Biochemist: The target is an immunity protein 52 domain-containing protein from Burkholderiales, possibly just one domain of it: MVAAFHPAVIEASPDGYFEKQVFDDKPGVGWMLYLPKIITQQQVPEAHALIPVPEAGKRQTGTIIVSVTDAPFSVDNPEHVAIANRIEIRLVDQDLLPAYVDI

The starting binder is a nanobody: QVQLVESGGGLVQPRGSLRLSCAASGFTQHIYLLSWYRQAPGKEREMVSTIPKRRGRPNYSDSVKGRFTISRDNAKNTVYLHMNSLKPEDTAVYYCNAPSPDGDPWGQGTQVTVSS

Folding the sequences together gives this model.
Amino acid sequence: MVAAFHPAVIEASPDGYFEKQVFDDKPGVGWMLYLPKIITQQQVPEAHALIPVPEAGKRQTGTIIVSVTDAPFSVDNPEHVAIANRIEIRLVDQDLLPAYVDI
Amino acid sequence: QVQLVESGGGLVQPRGSLRLSCAASGFTQHIYLLSWYRQAPGKEREMVSTIPKRRGRPNYSDSVKGRFTISRDNAKNTVYLHMNSLKPEDTAVYYCNAPSPDGDPWGQGTQVTVSS
Repeated sequence: MVAAFHPAVIEASPDGYFEKQVFDDKPGVGWMLYLPKIITQQQVPEAHALIPVPEAGKRQTGTIIVSVTDAPFSVDNPEHVAIANRIEIRLVDQDLLPAYVDI
Repeated sequence: QVQLVESGGGLVQPRGSLRLSCAASGFTQHIYLLSWYRQAPGKEREMVSTIPKRRGRPNYSDSVKGRFTISRDNAKNTVYLHMNSLKPEDTAVYYCNAPSPDGDPWGQGTQVTVSS
């Protein structure tokens, strides 16, 4: 498991997901991606979970997008990769996924 | 709008080979990922293979790894599925798919039948 930190964006994905993400100039979802934005299920219907940050009951400032919840994310599981890929496309469609150079 | 047209399906004997094509037309500049899916009679549609348009490696379902190869010709806006060592279990309608910001287009499908 490799975590990559940028001041406003956090990726948590296994080694090798970078080779399979859709946009090579932007963070990938992989297993989990934190964005400093409010993200709704309607915006990313393929995501298995969305975790508000801070937790519910406080003013939300960010969202953890979780691609799959039924097992640890595996780059060797083609269904996991497909889910993560579709979430990445949804985020770009809505201008929610910043390029690395803009973080 | 993006239109996807599959071709190359047909009847083939076990252990045979077939090449499927998916030609994309329309606003293809918004295609970031091209995929092959298949659906056998009475079964759910399943992912076969995907390929990012720019950089990145193809992804394959476990049932086709080592037998099928996806490739792309970006100049022709065409994706290919090279199918080798075909088995009766590969009998299905094969669909091309290209999710994009403007929609989630699917082709009409092309039938592949592997029979003894």

With each chain numbered sequentially, rather than by an antibody scheme, where is the site?

Structural biologist: It covers the target's helical residues Phe18 to Lys20 and a helical surface from Pro78 to Asp93, plus neighbouring loops. Initially, the nanobody's Tyr32 and Leu33 in CDR1 rest on target Phe23 and Ile89, respectively. Framework Met47 meets target Pro78, and Arg57 in CDR2 meets target Glu19. In CDR3, Pro99 lies against target Arg86 and Ile89, Pro101 touches target Asp93, and Asp104 forms a salt bridge with target Arg86. All structures and outcomes here are computed, not measured, so real binding may differ.

Biochemist: Does Tyr32→Asn with Pro101→His make a stronger or weaker binder than the starting design?

Structural biologist: Neither; predicted binding is equivalent. Asn32 still touches target Phe23. His101 keeps target Asp93, adding a backbone hydrogen bond there and contact with target Gln94, while binder Ser100 gains a backbone hydrogen bond to target Arg90. These bring no net benefit, so the starting design remains the current lead.

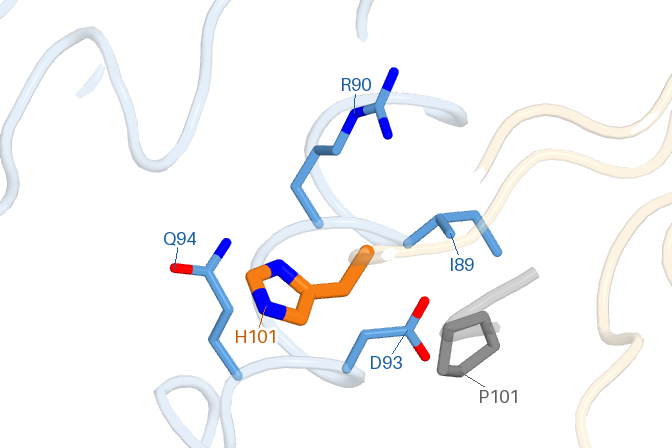
Pro101→His is shown with the old side chain gray, the new one orange, and target Ile89, Arg90, Asp93 and Gln94 blue. Here and below, any dashes link polar atoms that lie close in one sampled model; the text counts only contacts that most of the models share.

Biochemist: Is Asn97→Lys, in CDR3, a gain-of-affinity mutation?

Structural biologist: No, it reduces predicted affinity. Asn97 only grazes target Arg86, and the lysine variant has no reliable placement. A positive charge beside that arginine may be unwelcome.

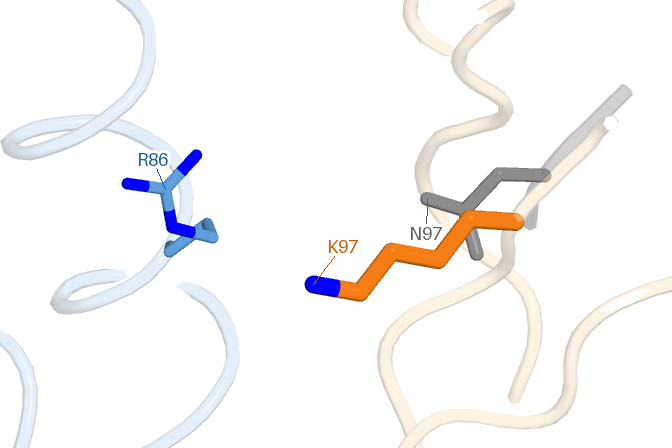
Asn97→Lys is shown with target Arg86.

Biochemist: What's the binding outcome of Asn59→Gln in CDR2 with Asp102→His in CDR3?

Structural biologist: A predicted reduction. Asn59 brushes target Lys20 and Val81, and Asp102 has no consistent partner. The variant cannot be docked confidently, and either the longer amide or the lost negative charge could be responsible.

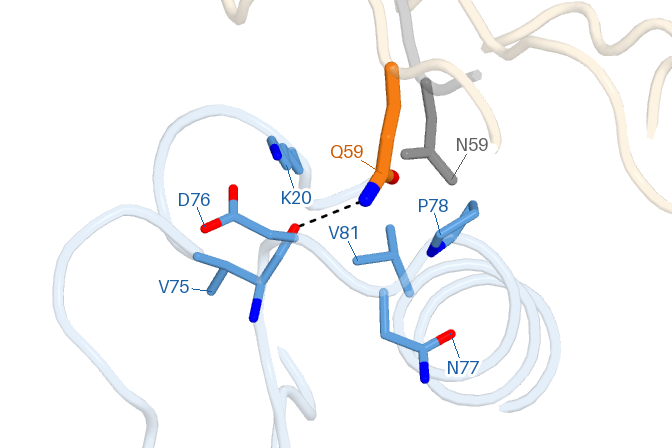
Asn59→Gln is shown near target Lys20, Pro78 and Val81.

Biochemist: If Asp104→Phe were made, would binding suffer?

Structural biologist: Yes, it is expected to. Phenylalanine cannot replace the aspartate's salt bridge to target Arg86, and the binding geometry becomes uncertain. That charge pair probably helps anchor this version of CDR3.

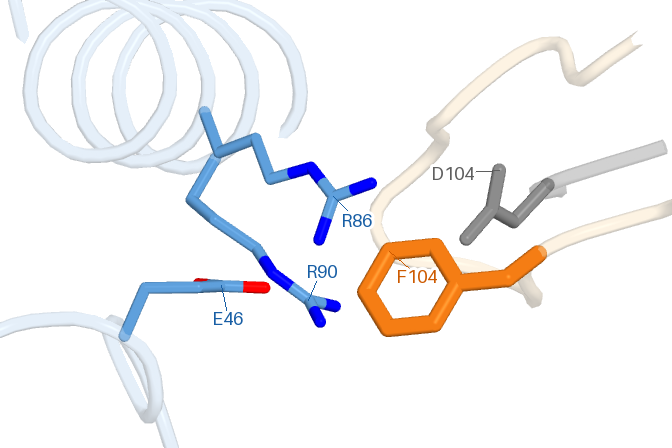
Asp104→Phe is shown with target Glu46, Arg86 and Arg90.

Biochemist: Is the Arg54→Lys variant, altered in CDR2, a poorer binder?

Structural biologist: No, it is predicted to be better, and it becomes the current lead. Both side chains are positive and neither touches the target consistently, so the contacts don't explain the gain.

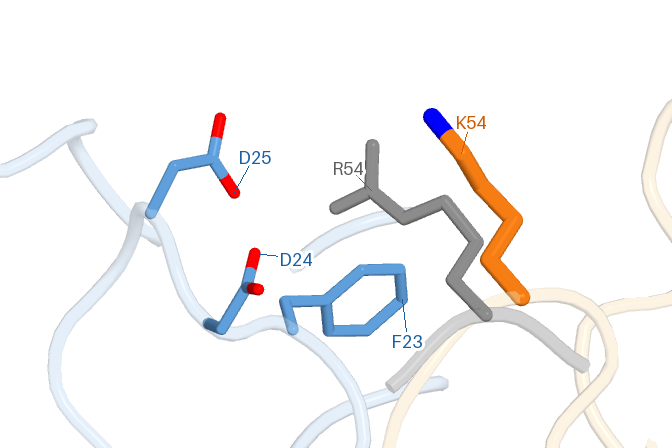
Arg54→Lys is shown near target Phe23, Asp24 and Asp25.

Biochemist: Would you rate Arg57→Lys with Pro99→Trp positive, negative or null for affinity?

Structural biologist: Positive, by prediction, and both are carried forward. Lys57 keeps the backbone-to-backbone hydrogen bond with target Glu19 but loses the salt bridge Arg57 makes to it. Trp99 retains proline's partners, target Arg86 and Ile89, and also reaches target Glu46. A broad aromatic ring plausibly suits the flat end of an arginine and a hydrophobic isoleucine.

The nanobody also shifts. Its Leu33 gains target Asn85 and Arg86, and its Met47 gains target Glu79, while Tyr32 leaves target Phe23 and Asp104 loses its salt bridge. Neither mutation can take sole credit.

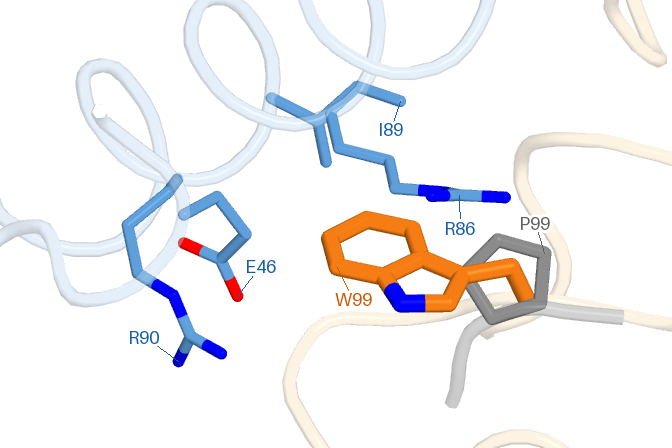
Pro99→Trp is shown with target Glu46, Arg86, Ile89 and Arg90, the old binder laid onto the new pose.

Biochemist: Does Pro58→Asp, in CDR2, give a stronger or weaker binder than the current lead?

Structural biologist: A weaker one in the model. Neither residue makes steady contact, but binder Asn59 loses a hydrogen bond to the backbone of target Val75, and binder Lys65 loses a salt bridge with target Asp76. Proline's rigidity may help position this stretch.

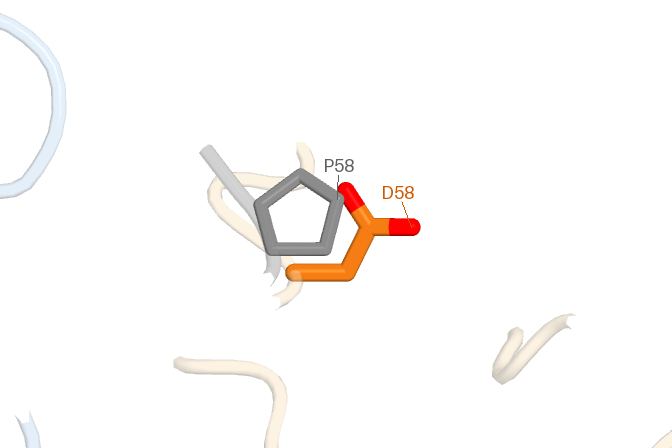
Pro58→Asp is shown with no target residue close enough to draw.

Biochemist: Does Leu33→Arg gain affinity?

Structural biologist: No, predicted affinity falls sharply. Leucine nestles against target Asn85, Arg86 and Ile89, whereas arginine leaves no dependable docking. A long, positive side chain probably fits badly beside the target's own arginine.

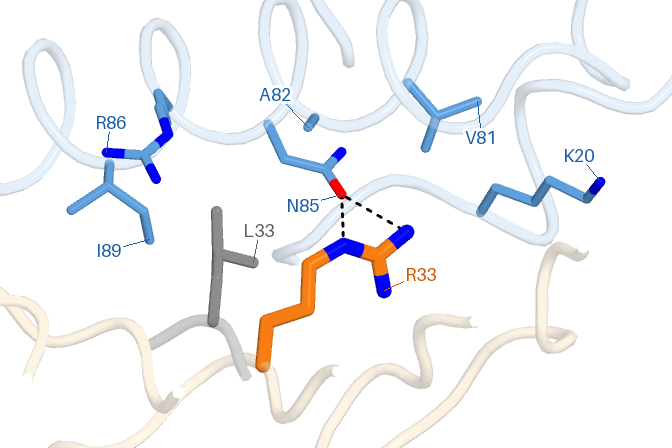
Leu33→Arg is shown with target Ala82, Asn85, Arg86 and Ile89.

Biochemist: What's the outcome of Pro52→Leu, in CDR2?

Structural biologist: A predicted improvement, which joins the current lead. Proline only skims target Asn85, while leucine packs against it and target Val22, a natural hydrophobic partner. Binder Leu33 trades target Asn85 and Ile89 for Ala82. Binder Arg55 gains target Val22 but loses a salt bridge to target Asp24, and binder Lys57 gains target Lys20. Better nonpolar packing may outweigh those losses.

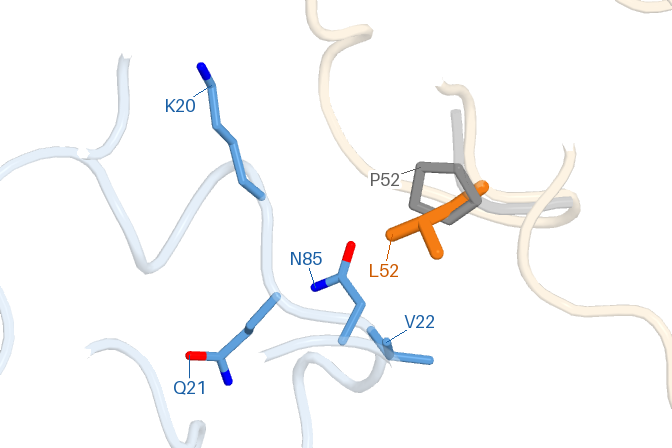
Pro52→Leu is shown with target Lys20, Gln21, Val22 and Asn85.

Biochemist: Would binding suffer with Tyr32→His?

Structural biologist: No, it is expected to hold steady. Tyr32 now rests on target Ile89, and the smaller histidine ring does likewise. The current lead keeps tyrosine.

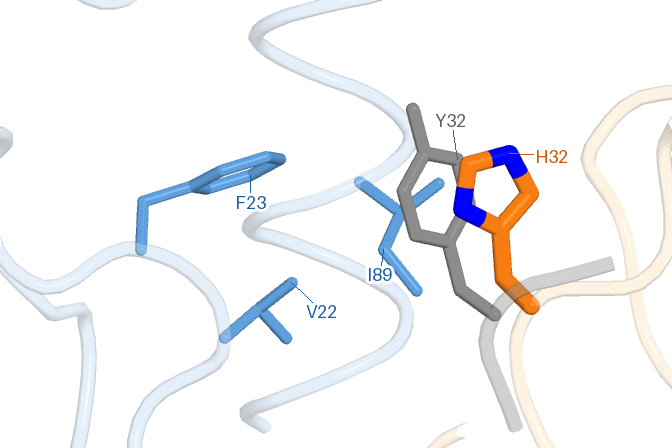
Tyr32→His is shown near target Val22, Phe23 and Ile89.

Biochemist: Is the Leu33→Trp variant a poorer binder?

Structural biologist: Yes, the prediction is poorer. Leucine touches target Ala82 and Arg86; tryptophan touches target Asn85, Arg86 and Ile89. Binder Arg55 regains its salt bridge to target Asp24, but binder Met47 loses target Glu79 and Ala82, and binder Leu52 loses target Asn85. The bulky ring seems to pry its neighbours away.

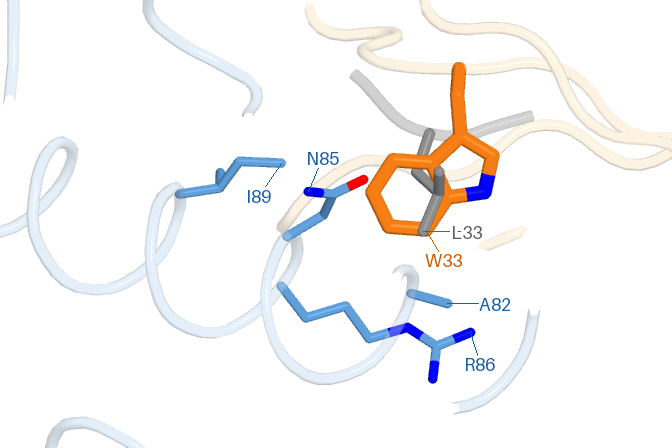
Leu33→Trp is shown with target Ala82, Asn85, Arg86 and Ile89.

Biochemist: How would you rate Leu33→Glu with Trp99→Phe?

Structural biologist: Most likely null for predicted affinity, so neither is kept. Glu33 exchanges leucine's packing for a salt bridge with target Arg86, to which binder Asn97 now hydrogen-bonds. Phe99 keeps tryptophan's partners and adds target Arg90, while binder Leu52 loses target Asn85. Gains and losses may cancel.

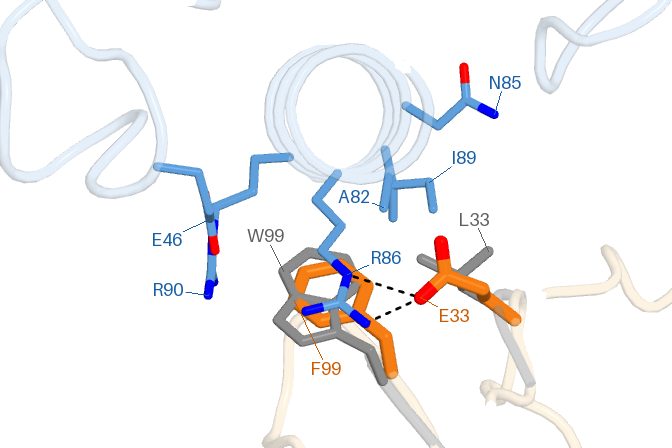
Trp99→Phe and Leu33→Glu are shown with target Glu46, Ala82, Arg86, Ile89 and Arg90.

Biochemist: Does Arg55→Thr, in CDR2, make a stronger or weaker binder?

Structural biologist: A stronger one, as modelled, and it becomes the current lead. Arg55 hydrogen-bonds to the backbone of target Phe18 and Gln21 and lies against target Val22 and Asp24; threonine merely grazes Val22. However, binder Lys57 gives up its backbone bond to target Glu19, hydrogen-bonds to the backbone of target Gln21 and forms a salt bridge with target Asp24. The shorter side chain plausibly makes room for that lysine. Elsewhere, framework Ser61 gains target Pro78, while binder Leu33 and Leu52 lose target Arg86 and Asn85, respectively.

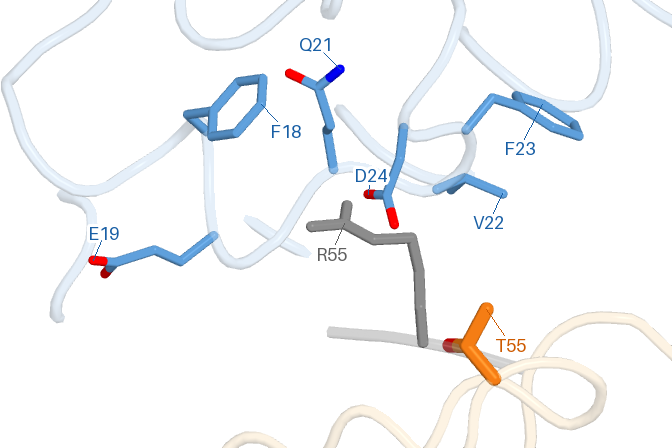
Arg55→Thr is shown with target Phe18, Gln21, Val22 and Asp24.

Biochemist: Is Ser100→Thr, in CDR3, a gain-of-affinity mutation?

Structural biologist: No, computed affinity drops. Neither residue has a steady partner, but binder Trp99 swaps target Glu46 for Arg90, and binder Pro101 loses target Ile89 and Asp93. Threonine's branching may alter the loop's shape.

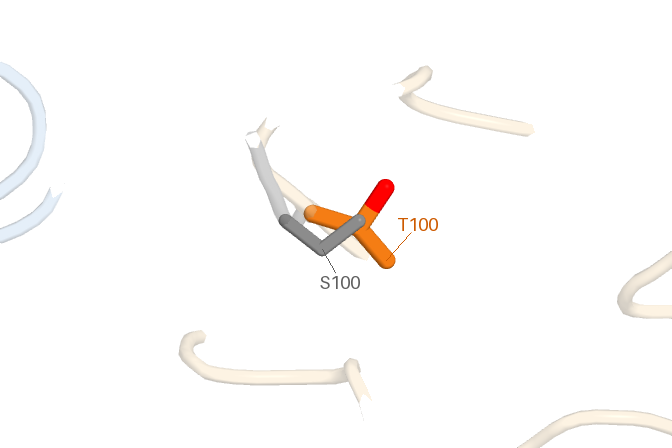
Ser100→Thr is shown with no target residue close enough to draw.

Biochemist: What's the binding outcome of Tyr32→Ile with Leu52→Lys?

Structural biologist: A large predicted reduction, with the nanobody docking differently. Position 32 moves from target Ile89 to Lys20 and Val22. Lys52 replaces packing on target Val22 with hydrogen bonds to the backbone of target Glu19 and Gln21 and a salt bridge to target Asp24. Charge at a hydrophobic contact is a plausible cause, but the two mutations can't be separated.

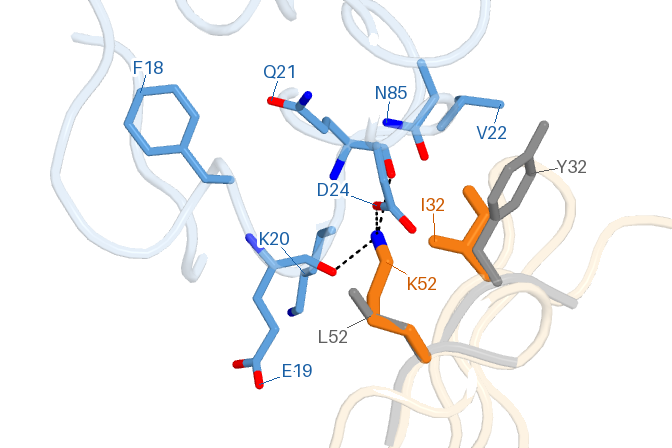
Leu52→Lys and Tyr32→Ile are shown with target Glu19, Lys20, Gln21, Val22 and Asp24, the old binder laid onto the new pose.

Biochemist: With Thr55 now in place, would binding suffer from Tyr32→His?

Structural biologist: No, again it holds steady in the prediction. Either ring rests on target Ile89, suggesting tyrosine's hydroxyl contributes little. Tyrosine stays.

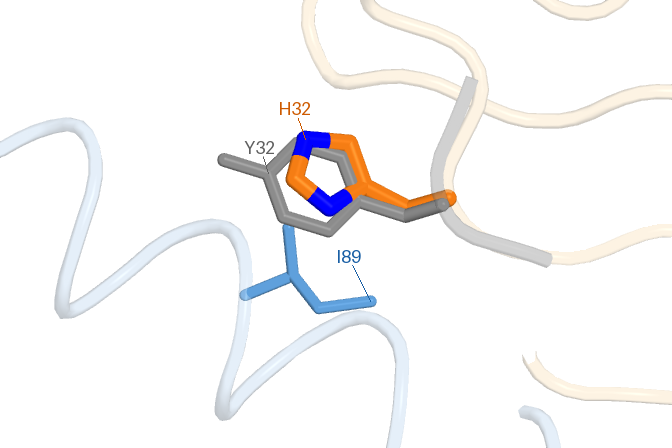
Tyr32→His is shown with target Ile89.

Biochemist: Is the variant with Leu33→Glu alone a poorer binder?

Structural biologist: Yes, it is predicted to be poorer. Glutamate again pairs with target Arg86 but gives up leucine's contact with target Ala82. Binder Trp99 swaps target Glu46 for Arg90, and binder Pro101 loses target Asp93. The salt bridge apparently doesn't repay the lost packing here. The earlier, neutral result involved both Phe99 and Arg55, so it doesn't prove that phenylalanine compensates.

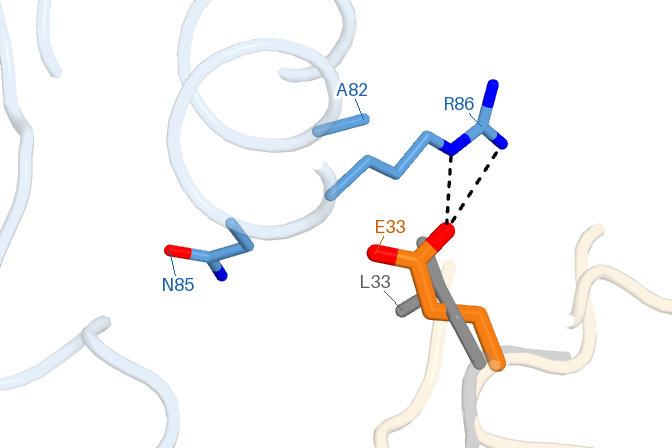
Leu33→Glu is shown with target Ala82, Asn85 and Arg86.

Biochemist: Is Tyr32→Phe positive, negative or null for affinity?

Structural biologist: Null, according to the model. Removing the hydroxyl preserves the packing on target Ile89, and the current lead is unchanged.

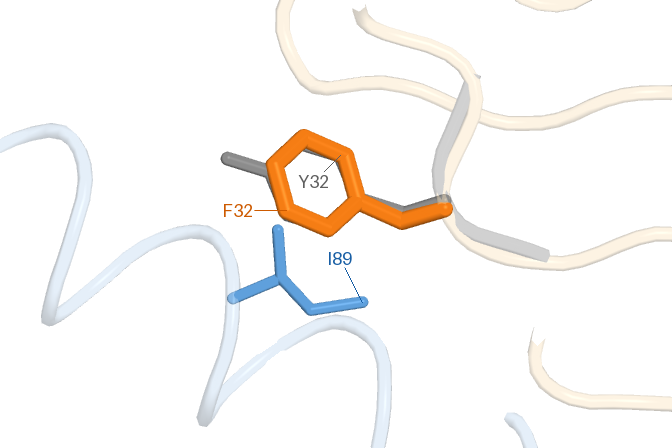
Tyr32→Phe is shown with target Ile89.

Biochemist: Does Tyr32→Lys give a stronger or weaker binder?

Structural biologist: Neither; predicted binding is equivalent, so tyrosine stays. Lysine also lies against target Ile89, presumably using its hydrocarbon stem. Binder Trp99 swaps target Glu46 for Arg90 and binder Pro101 loses target Asp93, so those changes alone probably don't explain the setbacks with Thr100 or Glu33.

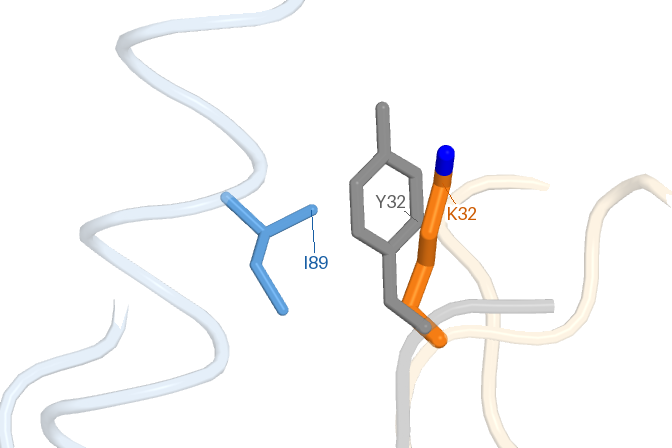
Tyr32→Lys is shown with target Ile89.

Biochemist: Which design is best overall?

Structural biologist: The one carrying Pro52→Leu, Arg54→Lys, Arg55→Thr, Arg57→Lys and Pro99→Trp. It is predicted to bind far better than the starting design, with a confidently modelled interface: QVQLVESGGGLVQPRGSLRLSCAASGFTQHIYLLSWYRQAPGKEREMVSTILKKTGKPNYSDSVKGRFTISRDNAKNTVYLHMNSLKPEDTAVYYCNAWSPDGDPWGQGTQVTVSS

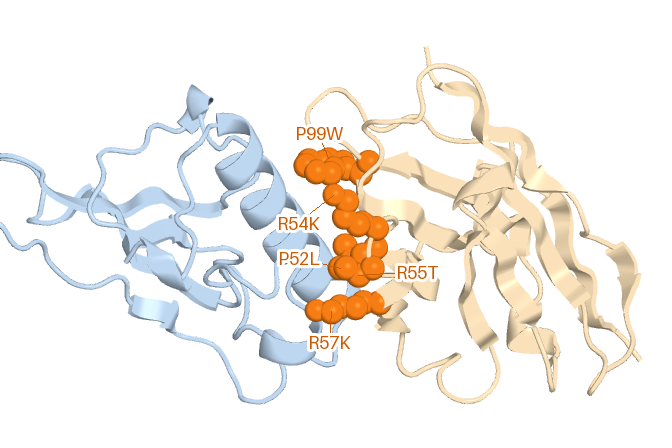
The final complex shows the target in pale blue, the binder in pale orange and the side chains that differ from the start as orange spheres.

Biochemist: So what does this target want from a binder?

Structural biologist: The predictions favor nonpolar packing supported by well-placed polar contacts. Against the target's helical surface, that means an aromatic at binder position 99 over Glu46, Arg86 and Ile89, Pro101 against Ile89 and Asp93 with a backbone bond to Arg90, and a medium-sized hydrophobic residue, Leu33, on Ala82. The binder's Met47, Asn59 and Ser61 gather around target Pro78, with Asn59 also hydrogen-bonding to target Lys20.

In CDR2, they favor Leu52 on target Val22, and a short residue at 55 that seems to let Lys57 reach target Gln21 and Asp24. Lysine is preferred to arginine at 54, for no evident reason. Binder position 32 is permissive, accepting histidine, phenylalanine or lysine.

The predictions argue against arginine, tryptophan or a lone glutamate mutation at 33, and against lysine at 97. Lysine at 52 is suspect, though seen only in combination. Binder Pro58 and Ser100 look worth preserving despite making no steady contact, and Asp104 matters at least in the starting design. A new salt bridge is no guarantee of better predicted binding when it costs packing.